Q: What surface does this minibinder cover on the bacterial phosphocarrier protein NPr?

The target sequence is: MTISRTVLIANRRGLHARASAKFVTLATQQPVPVQVAKGGSTVTGTSIMGLMMLGAAKGDTITISAAGDNAESAVDAMCALVEAKFGEE

The 64-residue starting binder is: SSPEDIIEEMKLAGKELEKILRDAEKRGDKDLAERFRAIIKEFRAYQKMFRKQYKEWKKRNGLQ

A model of the two together, with the target as the first chain:
Amino acid sequence: MTISRTVLIANRRGLHARASAKFVTLATQQPVPVQVAKGGSTVTGTSIMGLMMLGAAKGDTITISAAGDNAESAVDAMCALVEAKFGEE
Amino acid sequence: SSPEDIIEEMKLAGKELEKILRDAEKRGDKDLAERFRAIIKEFRAYQKMFRKQYKEWKKRNGLQ
């Protein structure tokens, strides 16, 4: 079963290099792979180049998804990081 | 953001990733270390590509 959630990018710099590094760090620790989508593009949550190339800026939304056992907890964790603005302004 | 700002942000992100790798190695977490070696390899390839493209852009536009 696929769990999917849309989340707003609210930090000033969006999904820039350091935010993407934090995202990848958390994603690689999840029990299932996560995917990230924006504007018709989908990338794996452990590809820092892919995340940066999405071009997600403040005010954009991204969709985070995962499948299988623990998919909901993985998606929740990744959304919480985004909602916490990657610990930055 | 200027290309110079992006290059600096990539340097800082790289340092964060390297620290995570070294910490995983210190505690013997071989699986996490292997995953971060792959992530860092991809990141370093991207840094090299970005710098090359910026250097070529500067040359085409009469810059250093």

A: Two binder helices cover a mostly helical patch. Helix 1 meets the target's R13, H16 and R18 and continues over A17 and A21 to T25. Helix 2 lies across the target's V24, T25 and T28, then S47, I48, M49 and M52. All structures and binding changes here are computed predictions, not measurements. Each variant is compared with the parent, the best design so far.

Q: How does M10V+E42V+Y46I fare?

A: It ranks far lower than the parent. Originally, M10 in binder helix 1 touches target M52, while in helix 2, E42 hydrogen-bonds to target S47 and the I48 backbone, and Y46 rests on target M49 and M52. With three shorter, branched side chains, the binder has no reliable placement, and no single replacement can be blamed.

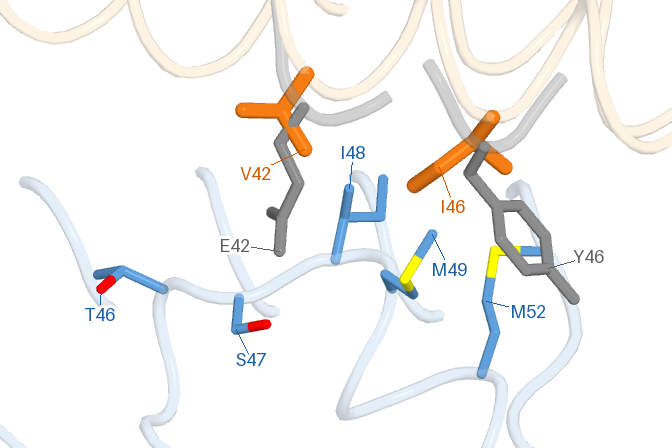
E42V and Y46I are shown near target S47, I48, M49 and M52, with old side chains gray, new ones orange and target residues blue. Only one of the repeated predictions is pictured each time, with dashes for its possible hydrogen bonds; the description keeps to bonds found in a majority of the models.

Q: What about E42I alone?

A: It underperforms badly in silico, and its position on the target is uncertain. An isoleucine side chain cannot accept hydrogen bonds from target S47 or the I48 backbone, which suggests that these polar links help position helix 2.

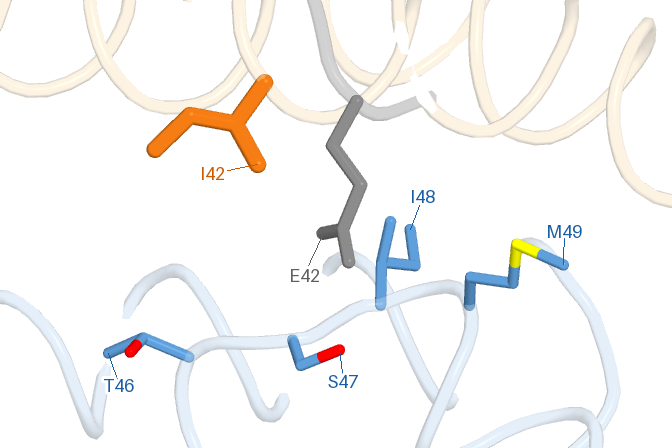
E42I is shown beside target T46, S47, I48 and M49.

Q: And M10F+L32D+Y46D?

A: This ranks far lower, with no dependable bound arrangement. Binder L32, in helix 2, only grazes target T28 and Q29, whereas M10 and Y46 meet the target's methionines. A charge beside those nonpolar groups is plausibly costly, though the other replacements may contribute.

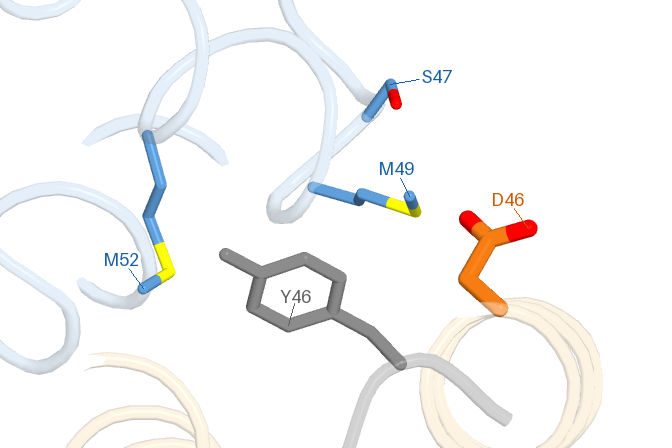
Y46D is shown with target S47, M49 and M52.

Q: What does E16D do?

A: It outperforms the parent in silico by a wide margin and is carried forward. Both acids form a salt bridge from helix 1 to target R18, but aspartate is one carbon shorter. Elsewhere, binder L17 gains contact with target I48, while binder E42 loses its I48 backbone bond and M49 contact. The shorter bridge may seat the helix better, but the contacts do not clearly explain so large a gain.

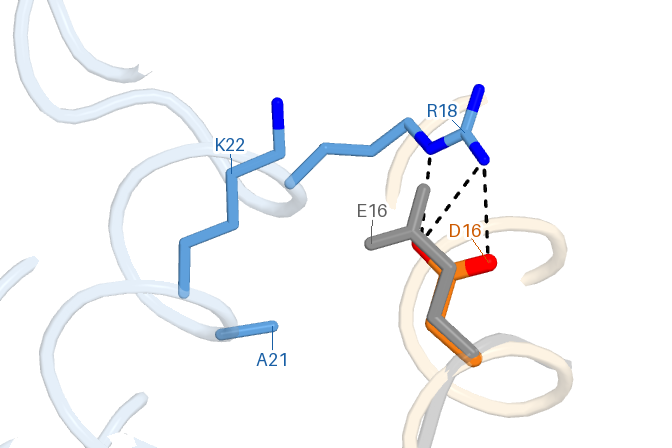
E16D is shown near target R18, A21 and K22.

Q: How does R35K compare?

A: It ranks about level, so the parent stays. Lysine still leans from helix 2 against target T28 but lacks arginine's hydrogen bond to that backbone, and binder E9 loses contact with target R18. Neither interaction appears decisive.

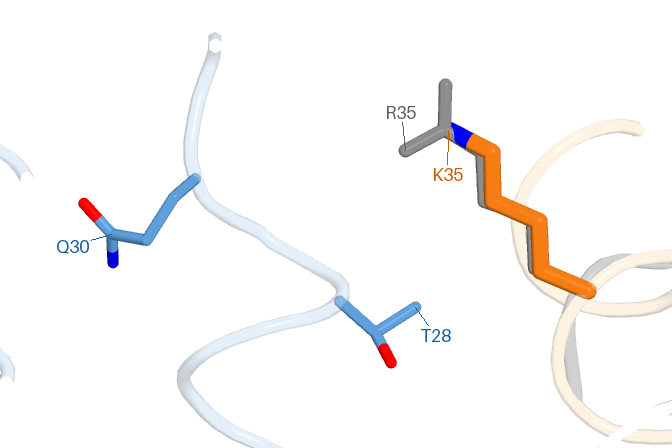
R35K is shown beside target T28 and Q30.

Q: What happens with E9K+D16R+L17R?

A: The variant ranks far lower and cannot be placed reliably. In the parent's helix 1, E9 and D16 pair with target R13 and R18, and L17 touches target A21 and I48. Three new positive charges probably repel the target's arginines, although their separate effects are unknown.

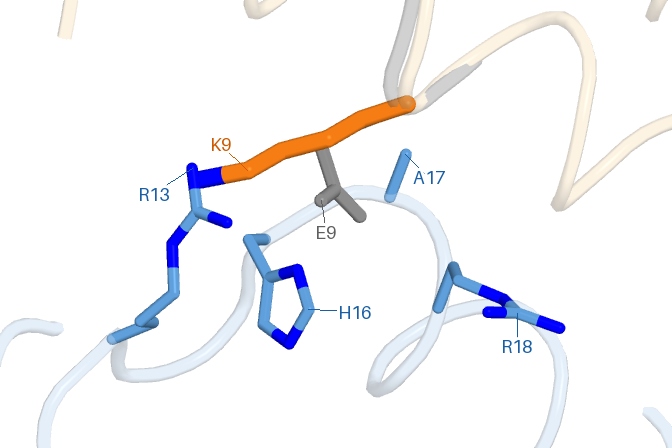
E9K is overlaid on the parent's pose near target R13, H16, A17 and R18.

Q: And L17D by itself?

A: It falls far below the parent in the ranking. Leucine's contacts with target A21 and I48 give way to a salt bridge with target R18, and the binder sits differently. An extra charge pair apparently cannot replace that nonpolar fit.

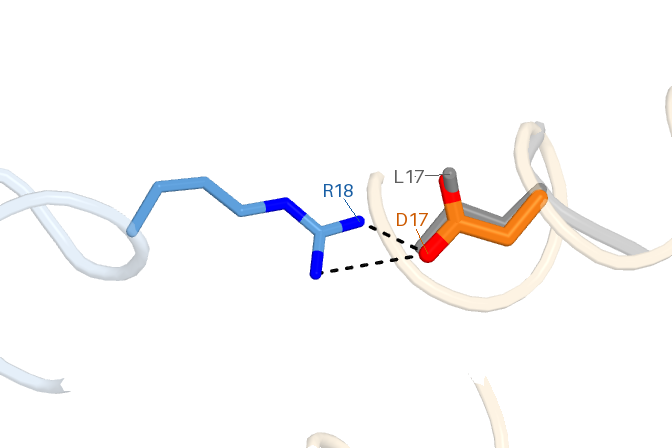
L17D is shown with target R18, with the parent binder overlaid on the new pose.

Q: Where does F36T rank?

A: Much lower. The phenylalanine in helix 2 lies against target T25 and T28, while threonine makes no lasting contact. Binder E42 regains its bond to the target's I48 backbone, but binder E9 and L17 lose contact with target R18 and I48, respectively. Threonine seems too small to fill this space.

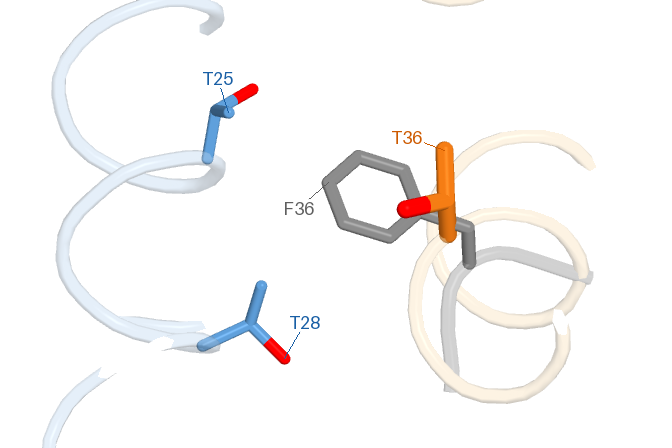
F36T is shown beside target T25 and T28.

Q: What about W57F?

A: The ranking is essentially unchanged, and the parent keeps W57. Neither ring at this helix 2 position makes persistent contact with the target, which probably explains the indifference.

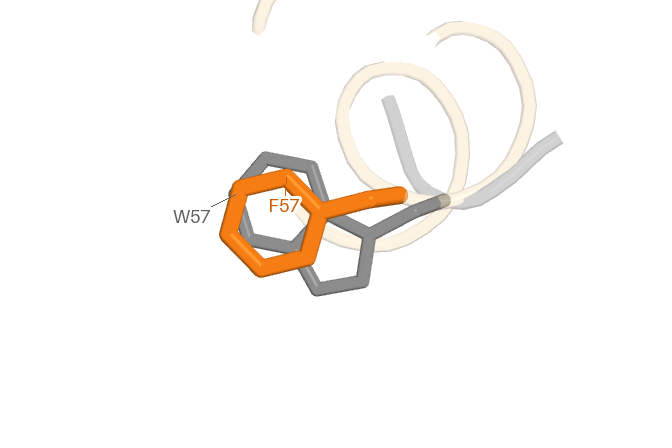
W57F is shown with no target residue near enough to draw.

Q: How does L17A+F36R+Y46E do?

A: It underperforms heavily in silico, leaving no trustworthy pose. The parent's side chains cover target A21 and I48, T25 and T28, and M49 and M52, respectively. Shrinking one and charging two likely removes much of the nonpolar interface, though each one's share is unresolved.

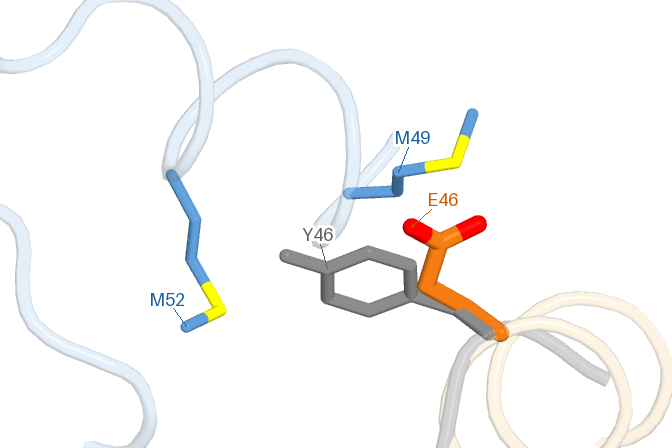
Y46E is overlaid on the parent's pose beside target M49 and M52.

Q: And A13W+E42Y+Y46M?

A: This also ranks far lower, without a reliable placement. Binder A13, in helix 1, sits against target A17 and R18, where tryptophan may not fit. The variant also replaces the acid that bonds to target S47 and the ring over target M49 and M52, so crowding is only one candidate cause.

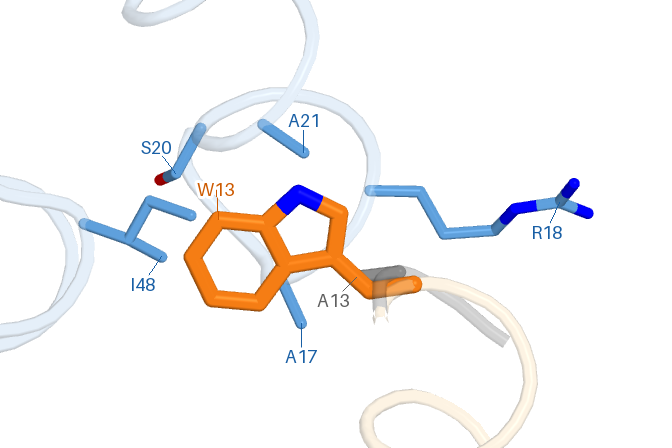
A13W is overlaid on the parent's pose among target A17, R18, S20, A21 and I48.

Q: What does E9D do?

A: It ranks higher and joins E16D in the parent. Aspartate keeps the salt bridge to target R13 and the hydrogen bond to H16. It trades side-on contact with target R18 for contact with H16 and A17, and adds hydrogen bonds to the A17 and R18 backbone. Backbone NH groups at the start of a helix are good partners for a short acid, which may explain the gain.

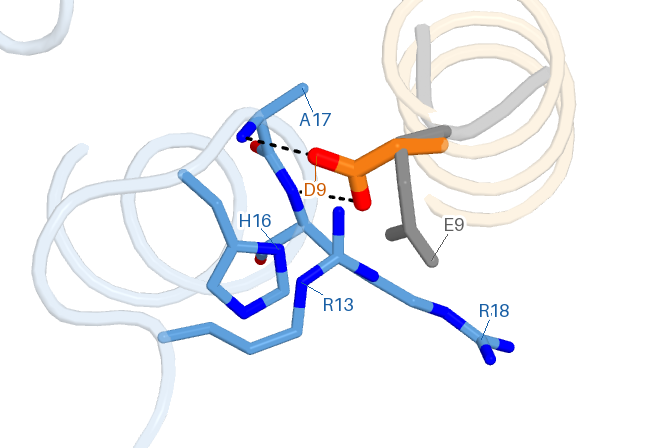
E9D is shown with target R13, H16, A17 and R18.

Q: How does R35K fare in this parent?

A: Again it ranks about the same and is not kept. Contact with target T28 survives while the backbone hydrogen bond disappears, supporting the idea that this bond adds little.

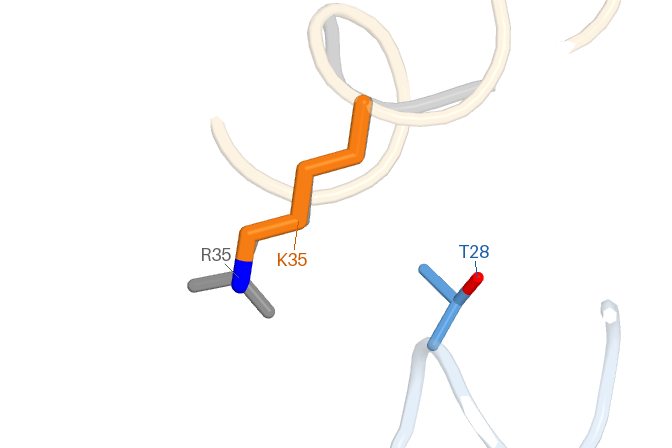
R35K is shown next to target T28.

Q: What about D9S?

A: It underperforms the parent in silico. Serine still hydrogen-bonds to target H16 and the R18 backbone, but loses the R13 salt bridge, the A17 backbone bond and the surrounding close contacts. A small neutral group seems to do only part of aspartate's job.

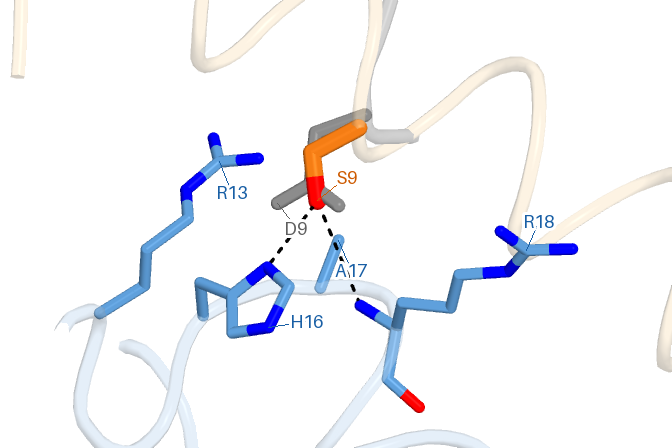
D9S is shown among target R13, H16, A17 and R18.

Q: And L12N?

A: It roughly ties with the parent, which keeps L12. Either side chain reaches from helix 1 to target R18. Binder D9 loses its contact and salt bridge with target R13 at no clear cost, so the D9S setback may involve more than that bridge.

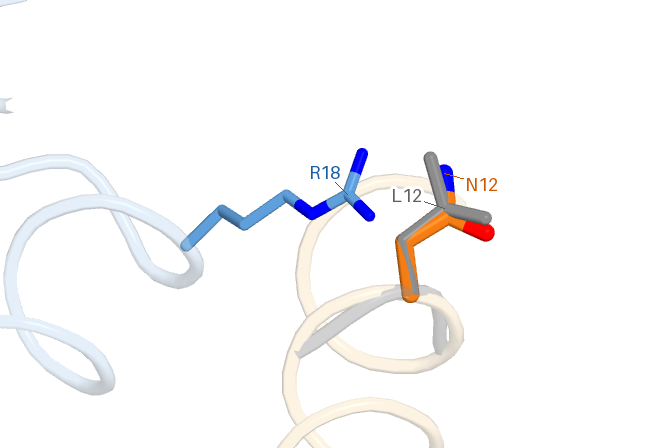
L12N is shown beside target R18.

Q: What comes of M10Q+D31I+F43L?

A: It outperforms the parent in silico, and all three replacements are carried forward. Binder Q10 keeps methionine's contact with target A17 but not M52. In helix 2, position 31 has no stable target contact before or after, and L43 only brushes target I48 and M52, whereas phenylalanine rests against I48.

Nearby, binder E42 gains hydrogen bonds to the target's I48 and M49 backbone, binder I39 exchanges target T28 for I48, and binder L17 loses I48. Helix 2 may be settling more favorably, but no replacement can be credited alone.

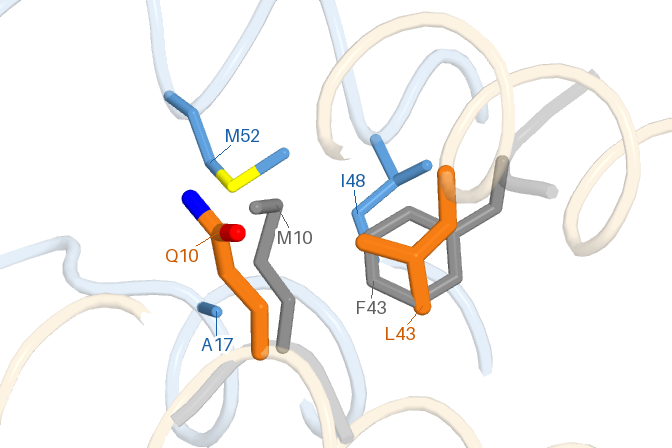
M10Q and F43L are shown with target A17, I48 and M52.

Q: How does A13L compare?

A: It ranks far lower, and the bound arrangement becomes uncertain. Alanine's methyl group fits against target A17 and R18, and leucine probably needs more room than this close approach allows.

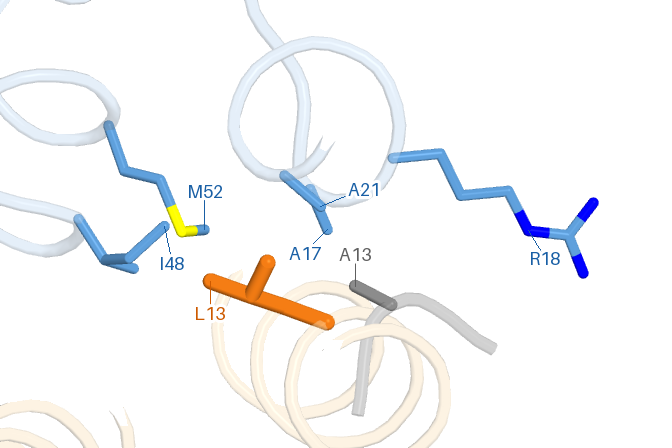
A13L is shown near target A17, R18, A21, I48 and M52.

Q: And A13W on its own?

A: It underperforms severely in silico, with no credible placement. The large ring presumably crowds target A17 and R18 where alanine fits. In this parent, that replacement is enough for a large loss without changes at binder positions 42 and 46.

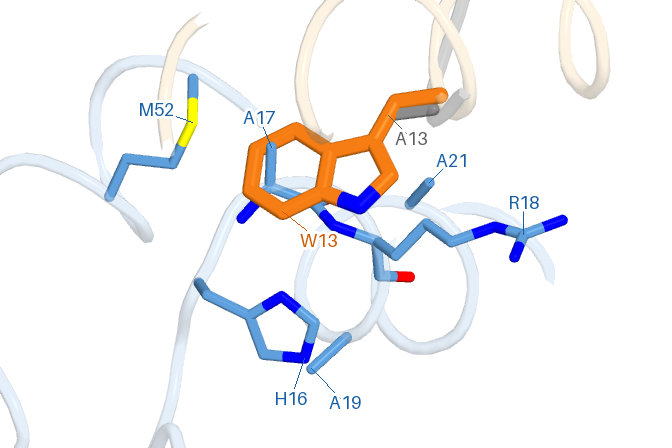
A13W is overlaid on the parent's pose near target H16, A17, R18 and A21.

Q: Which design ranks highest overall?

A: The one carrying E9D+M10Q+E16D+D31I+F43L, which ranks far above the start and has a confidently predicted interface.

Its sequence is: SSPEDIIEDQKLAGKDLEKILRDAEKRGDKILAERFRAIIKELRAYQKMFRKQYKEWKKRNGLQ

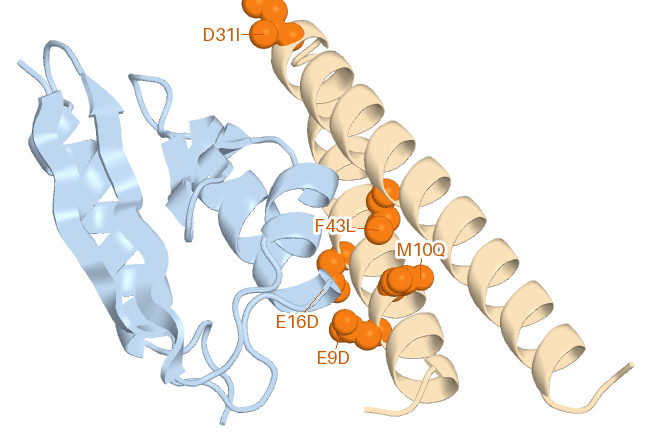
The whole final complex is shown with the target pale blue, the binder pale orange and side chains that differ from the start as orange spheres.

Q: What does this target want from a binder?

A: The predictions favor short acids at binder positions 9 and 16. D9 engages target R13, H16 and the backbone of A17 and R18, while D16 pairs with R18. Between them, a small residue is favored at binder position 13, where alanine ranks far above leucine or tryptophan.

They also favor a nonpolar middle, with binder L17 on target A21 and a large side chain such as F36 over target T25 and T28. Further along helix 2, E42 supplies hydrogen bonds to target S47 and the adjoining backbone. Binder Y46 covers target M49, M52 and M53, although the evidence for it, as for Q10, I31 and L43, comes only from combined replacements. Binder positions 12, 35 and 57 tolerate the replacements tried.

The changes to avoid in the binder are bulk at 13, an acid at 17, a small side chain at 36, a nonpolar one at 42 and, probably, positive charges facing the target's arginines.